Scientist: The surface to cover lies on a Trm112p-like protein from flowering plants. Our starting nanobody sits over its N-terminal end, the short helix that follows, and a loop near the C-terminus.

The target sequence is MRLFTHNMLSSNIKGVSNGFPLRIEVEQVLEKQVDFNPDFVKNLFPKLEWKALVDGARTLGYAELPEEADSSMLESEEFLRKVHHALLELHLEEGALTCPETGRKFPVTKGIPNMLLHEDEV

The starting nanobody is QVQLQESGGGLVQPGGSLRLSCAASGDYFNVFVPGWYRQAPGHQRELVAVKINANSERYTESVKGRFTISRDNARKMVYLQMNSLKPEDTAVYYCNALIVQYIYGEDEFYDYWGQGTQVTVSS

Modelled complex:
Amino acid sequence: MRLFTHNMLSSNIKGVSNGFPLRIEVEQVLEKQVDFNPDFVKNLFPKLEWKALVDGARTLGYAELPEEADSSMLESEEFLRKVHHALLELHLEEGALTCPETGRKFPVTKGIPNMLLHEDEV
Amino acid sequence: QVQLQESGGGLVQPGGSLRLSCAASGDYFNVFVPGWYRQAPGHQRELVAVKINANSERYTESVKGRFTISRDNARKMVYLQMNSLKPEDTAVYYCNALIVQYIYGEDEFYDYWGQGTQVTVSS
């Protein structure tokens, strides 16, 4: 699972009002190169939950994102490369995603989160 | 094959209401940032409403207070409730979303559009 996907995932458990961001538990992280696409990063930036991306990246072992960001930083290739790396090149391969409100754990196996809910959770 | 399918368009009198629905079908992991766009003849396609996350929506100014975007994750549906319709709301309405699929164990991202549904507001 890449941080792009994590940034847009929430817990959908019945009665949860604040199921974002999911807490990341790491067992294995892989890094894989992706061809740099600055236009993709620029177009995605206004849709990102920035704090969740920074915290998620740190959890996966990447601490080079600034605490705060705005659209003026999109003129920096260095900034765009950092965002690209965090979003697309870090993979949670084994671990879990945990609902911040309920503590419900969603396992991640072979890079795929299992987001299935039990009957009483819907 | 992933598909977005709109429904609920039609002819309505000024002041009337319509509810548009968008269903995502096919083999996918999730639907992110669903939204509604519209295009009138001779105009560019414009944003109407987008559901950024569970607590965040954006609307174009001309529809604020009249239109409401909502999402039902259990049914995999996105809705646009359109109230107090005006002749200037006449357009083809398109559902859009970022669709995530797992391909060879990796999350891949695709921008998907529905085919459009006609909304006509006329006396």

Colleague: Every structure here, and every gain, loss or tie in binding, is a computational estimate and not a measurement. Residues are numbered sequentially along each chain, without an antibody scheme.

CDR3 makes most of the starting contacts. The binder's D107 and E108 form salt bridges with target R2, and its E106 forms one with target K32. Binder L98 and F109 lie against target F4, and binder Y102 reaches the loop at target G111 to P113. From CDR1, V33 meets target M8.

Scientist: Each step mutates the parent sequence, meaning the best design so far. Give me a verdict on L98->I in CDR3: tighter, looser or the same?

Colleague: About the same, as predicted. The leucine rests against target F4, while the isoleucine meets target M8 and K47 instead. Binder R58 also gains a hydrogen bond to the backbone of target P46. One hydrophobic contact seems to be traded for others of similar worth, and the parent sequence stays.

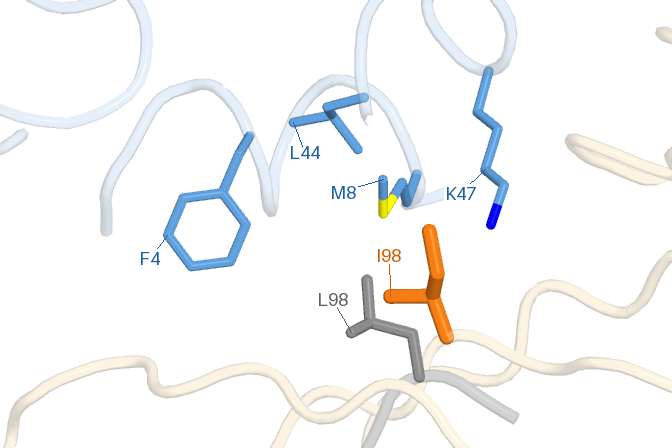
L98->I beside target F4, M8, L44 and K47, with the old side chain gray, the new one orange and target residues blue. These views use one predicted model apiece and draw its polar contacts as dashes; some don't hold up in repeat predictions, and the text doesn't count them.

Scientist: D107->N with F109->S, both in CDR3: good idea or bad idea for binding?

Colleague: Bad idea, with a large predicted drop and no reliable placement on the target. In the parent sequence, D107 touches target M1, pairs with the charge of R2, and hydrogen-bonds to T5 and the R2 backbone. Binder F109 covers target R2 and F4. A charge and an aromatic ring disappear together, so either could be responsible. Neither mutation is kept.

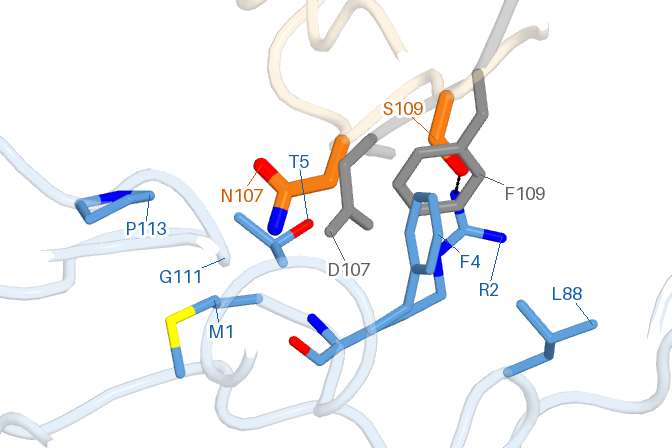
D107->N and F109->S near target M1, R2, F4 and T5.

Scientist: For D107->M alone, which way does binding move?

Colleague: Sharply downward in the prediction, again without a dependable pose. Methionine offers no negative charge to target R2 and is a poor hydrogen-bond partner for T5. This polar spot apparently needs more than a side chain that fills space, so D107 stays.

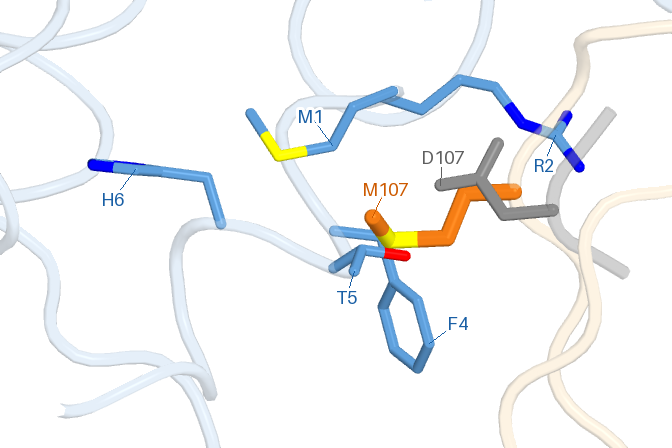
D107->M laid onto the earlier design's pose, near target M1, R2, F4 and T5.

Scientist: What is the verdict on N53->L in CDR2, with Y102->L and F109->W in CDR3?

Colleague: Much looser, by the prediction, and the complex is too uncertain to read. Binder N53 only grazes target E49 in the parent sequence. Y102 does more, hydrogen-bonding to the backbone of target G111 and lying along I112 and P113. Leucine cannot make that bond, and tryptophan may crowd the space by target R2 and F4. The effects can't be separated, and all three are dropped.

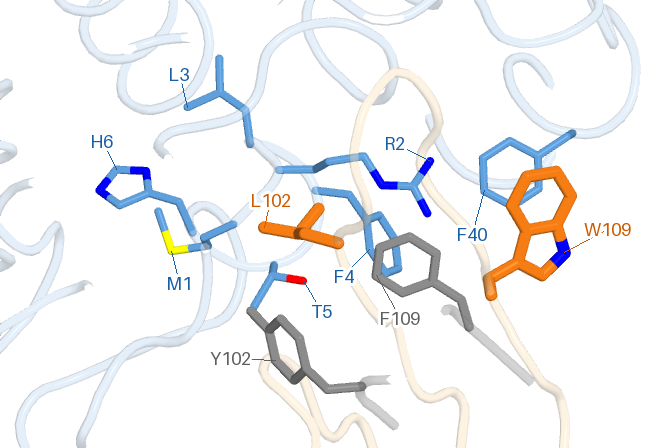
Y102->L and F109->W laid onto the earlier design's pose, near target M1, R2, F4 and T5.

Scientist: Is R58->V in CDR2 a good idea?

Colleague: No, predicted binding drops. Both side chains merely brush target P46, so the contacts don't explain the loss. A long, positively charged side chain may suit this edge better than a short, branched one, but that is a guess. R58 stays.

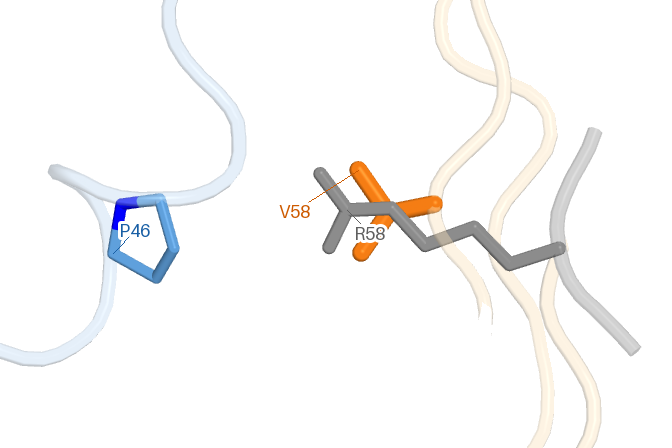
R58->V beside target P46.

Scientist: And the direction for D107->Q?

Colleague: Steeply downward in the prediction, with no trustworthy pose. Glutamine can form hydrogen bonds, but it cannot replace aspartate's salt bridge to target R2. Taken with the methionine result, this suggests that charge matters here and polarity alone falls short. The parent sequence is unchanged.

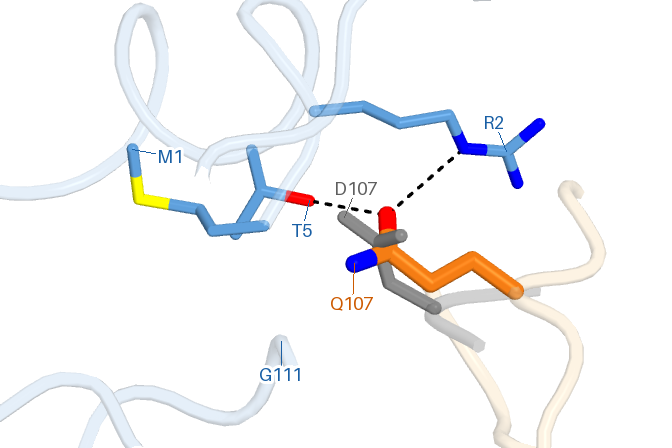
D107->Q near target M1, R2, T5 and G111.

Scientist: Tighter, looser or the same for Y102->T, D107->F and F109->M, all in CDR3?

Colleague: Far looser, as modelled, and the binder finds no convincing position. The mutations remove the ring against target I112 and P113, the acid facing R2, and the ring over F4. Losing the acid is enough for a large drop in other steps, so this says little about the other two positions. None is carried forward.

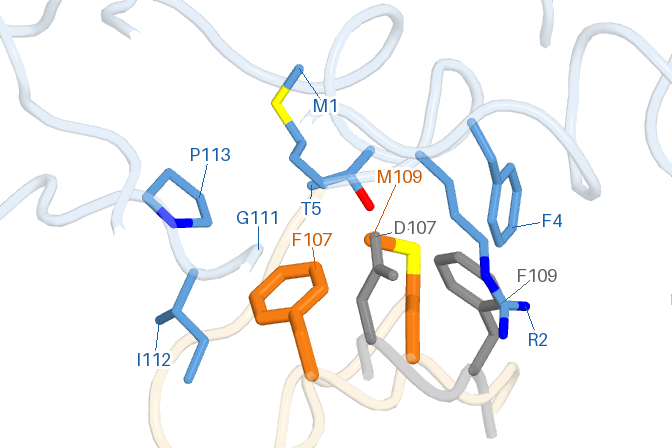
D107->F and F109->M near target R2, F4, T5, I112 and P113.

Scientist: R58->K with F109->N: good or bad for binding?

Colleague: Bad, with a large computed loss and an unresolved pose. Lysine keeps the positive charge where the binder just skims target P46. Asparagine puts a small polar group where phenylalanine covers target R2 and F4. That looks the more disruptive mutation, though the pair doesn't isolate it. The parent sequence stands.

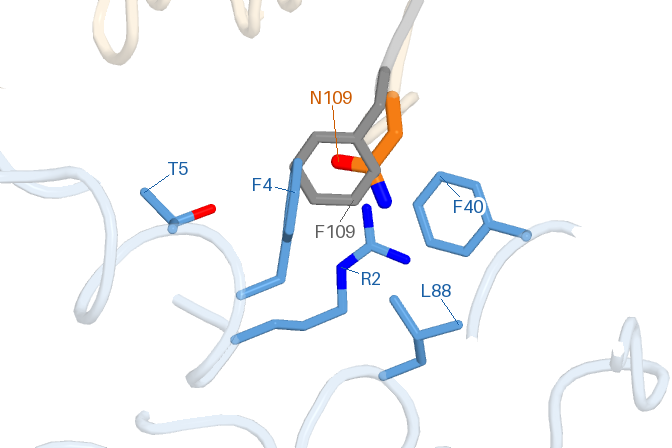
F109->N near target R2, F4, T5, F40 and L88.

Scientist: Which way does binding go with N55->Y and R58->K, both in CDR2?

Colleague: Upward: predicted binding improves. Binder N55 hardly reaches target S17, whereas tyrosine settles against S10 and the loop from S17 to F20, and hydrogen-bonds to the backbones of S11 and V16. Binder K58 bonds to the backbone of target L48. Nearby, the binder's I52, N53 and S56 gain contact with target M8, S10 and E49, respectively.

A broad ring plausibly suits this loop, though the two mutations share the credit. Both enter the parent sequence. Since lysine is tolerated here, F109->N becomes the likelier cause of the previous drop.

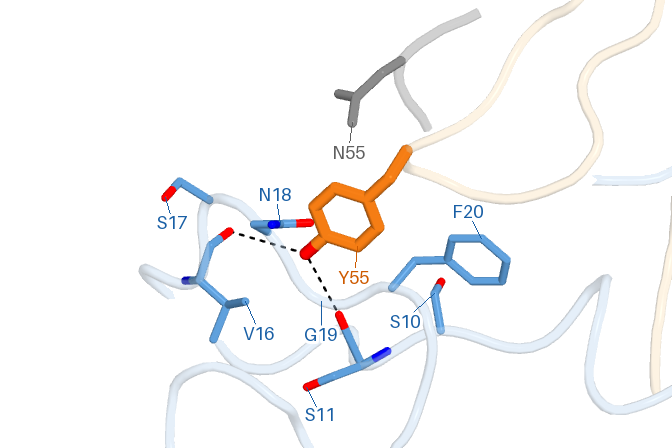
N55->Y beside target S10, S11 and the loop from V16 to F20.

Scientist: Your verdict on N53->F with S56->N, also in CDR2?

Colleague: Looser, in the prediction. Phenylalanine adds contact with target M8 and L9 but gives up N53's hydrogen bond to the backbone of target N7. Binder N56 still bonds to target E49, though less snugly than serine.

Binder K58 gains a salt bridge to target E49, but binder Y55 loses its bonds to target S11 and V16, and binder L98 loses contact with target M8. The bulkier pair may be unsettling its neighbours. Neither is kept.

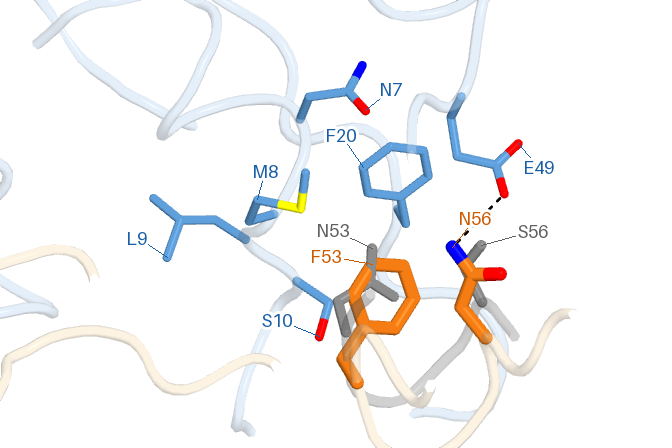
N53->F and S56->N among target N7, M8, L9, S10, F20 and E49.

Scientist: Is it a good idea to combine F32->Y in CDR1 with D107->E and Y110->F in CDR3?

Colleague: Good idea, as predicted affinity rises. Glutamate keeps the salt bridge to target R2 and the hydrogen bonds to T5 and the R2 backbone, although it lies less closely against M1 and R2. That fits a need for negative charge. Binder Y32 now brushes target M8, and position 110 has no steady contact before or after.

Elsewhere, binder V31 gains target M8, binder I52 shifts from M8 to target L48 and E49, and binder N53 and L98 lose some contact. No single mutation clearly explains the gain, and all three join the parent sequence.

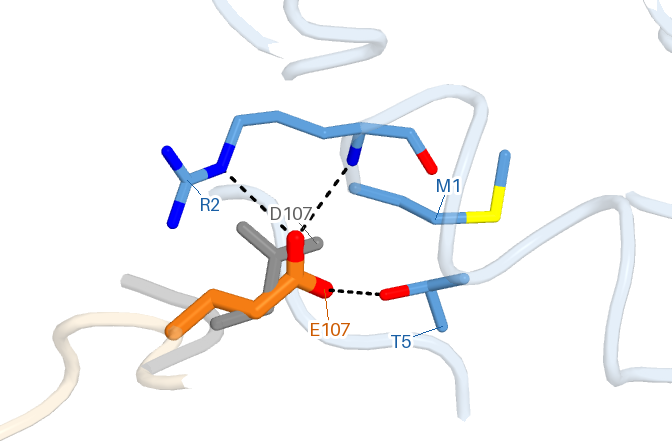
D107->E beside target M1, R2 and T5.

Scientist: What direction does S56->R take in CDR2?

Colleague: Downward: modelled binding deteriorates. Serine hydrogen-bonds to target E49, while arginine forms a salt bridge with it and also reaches target F20. Despite some new contacts elsewhere, binder I52 loses target L48 and E49, and the framework's L47 loses target P46. The long side chain may displace its neighbours at a cost the salt bridge can't repay. S56 stays.

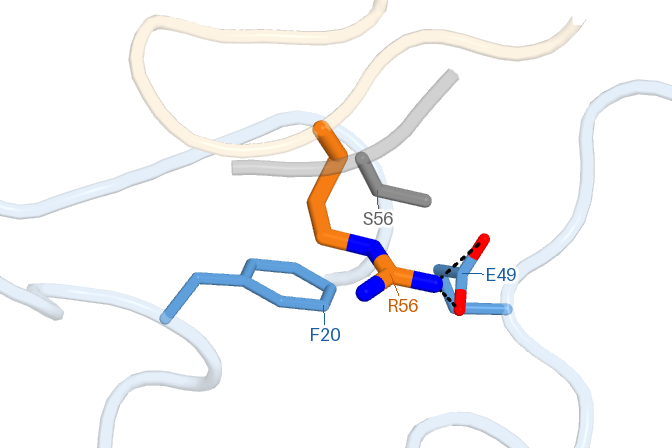
S56->R beside target F20 and E49.

Scientist: Tighter, looser or the same for L98->I on this parent sequence?

Colleague: Tighter, according to the prediction. Isoleucine holds the same contact with target F4 as leucine. Meanwhile the framework's Y37 gains a hydrogen bond to target N43, and binder E107 comes against target M1. The same mutation is neutral in the starting design, so its benefit seems to depend on its surroundings, perhaps through a small change in how the binder sits. It is carried forward.

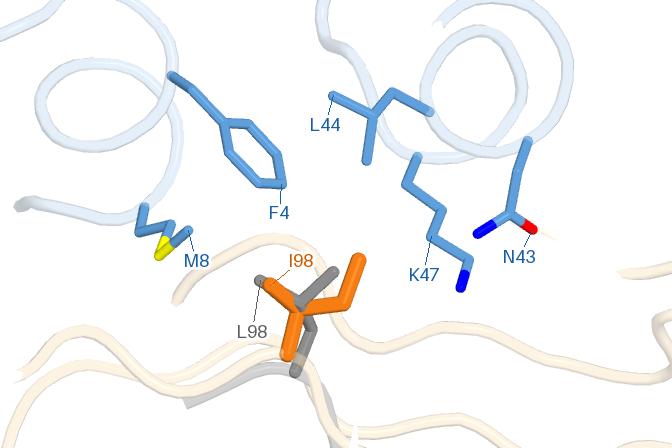
L98->I near target F4, M8, N43, L44 and K47.

Scientist: F29->S in CDR1, Y55->F in CDR2 and Y104->R in CDR3: good idea or bad?

Colleague: Neither, really. Predicted binding holds steady. Binder positions 29 and 104 make no lasting target contact in either form. F55 loses tyrosine's hydrogen bonds to the backbones of target S11, V16 and G19, but still covers S10 and S17 to F20. The ring therefore seems to matter more than the hydroxyl. The parent sequence stays.

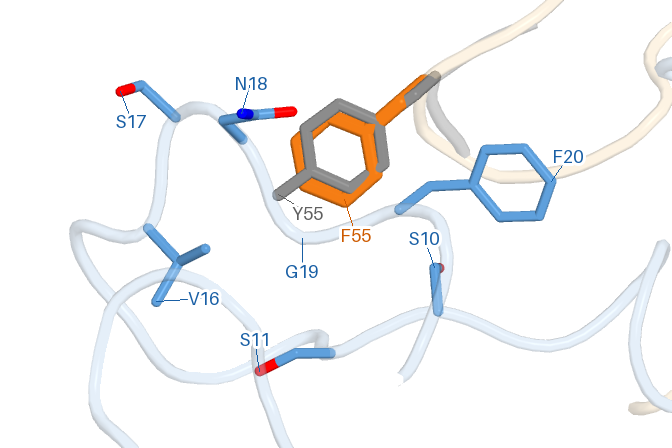
Y55->F beside target S10, S11 and the loop from V16 to F20.

Scientist: Which way does binding move with Y55->N, Y102->F and E107->D?

Colleague: Far downward, by the prediction. Binder N55 hydrogen-bonds to target N18 and the S17 backbone but loses the ring's broad coverage. Binder F102 extends its contact from target I112 to T5, P113 and L116, and binder D107 keeps the salt bridge and hydrogen bonds around target R2. Elsewhere, binder I98 and V100 gain contacts, while Y37, I52 and N53 lose some. The missing ring at 55 is the likeliest cause, though it isn't isolated. None is kept.

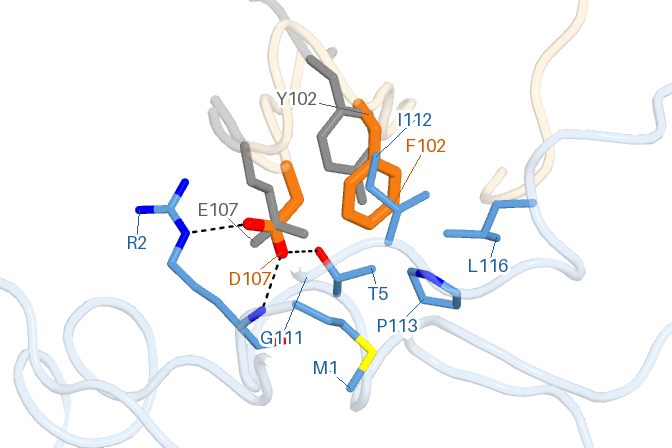
E107->D and Y102->F near target M1, R2, T5, I112, P113 and L116.

Scientist: So which design comes out best overall?

Colleague: The one carrying F32->Y, N55->Y, R58->K, L98->I, D107->E and Y110->F. It is predicted to bind far better than the start, with a confidently modelled interface.

Its sequence is QVQLQESGGGLVQPGGSLRLSCAASGDYFNVYVPGWYRQAPGHQRELVAVKINAYSEKYTESVKGRFTISRDNARKMVYLQMNSLKPEDTAVYYCNAIIVQYIYGEEEFFDYWGQGTQVTVSS

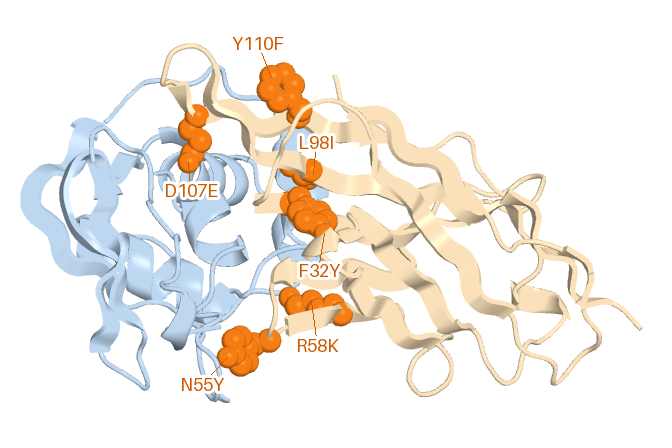
The final complex, with the target pale blue, the binder pale orange and side chains that differ from the start as orange spheres.

Scientist: What does this target want from a binder?

Colleague: The predictions favor an acid at binder position 107, facing target R2 and T5, and an aromatic ring at 55, against the target's S17 to F20 loop. They favor isoleucine at 98 beside target F4, at least in this setting, serine at 56 beside target E49, and lysine or arginine at 58.

F109, Y102 and N53 look worth keeping, although none is mutated alone. Around them, the binder's V31, V33 and V100 cover target M8, while its Y37, V50 and I52 meet target K47.

Avoid a neutral side chain at 107, arginine at 56 and valine at 58, and be wary of losing the rings at 55 and 109. A new salt bridge or extra bulk can lower predicted binding when neighbouring contacts give way.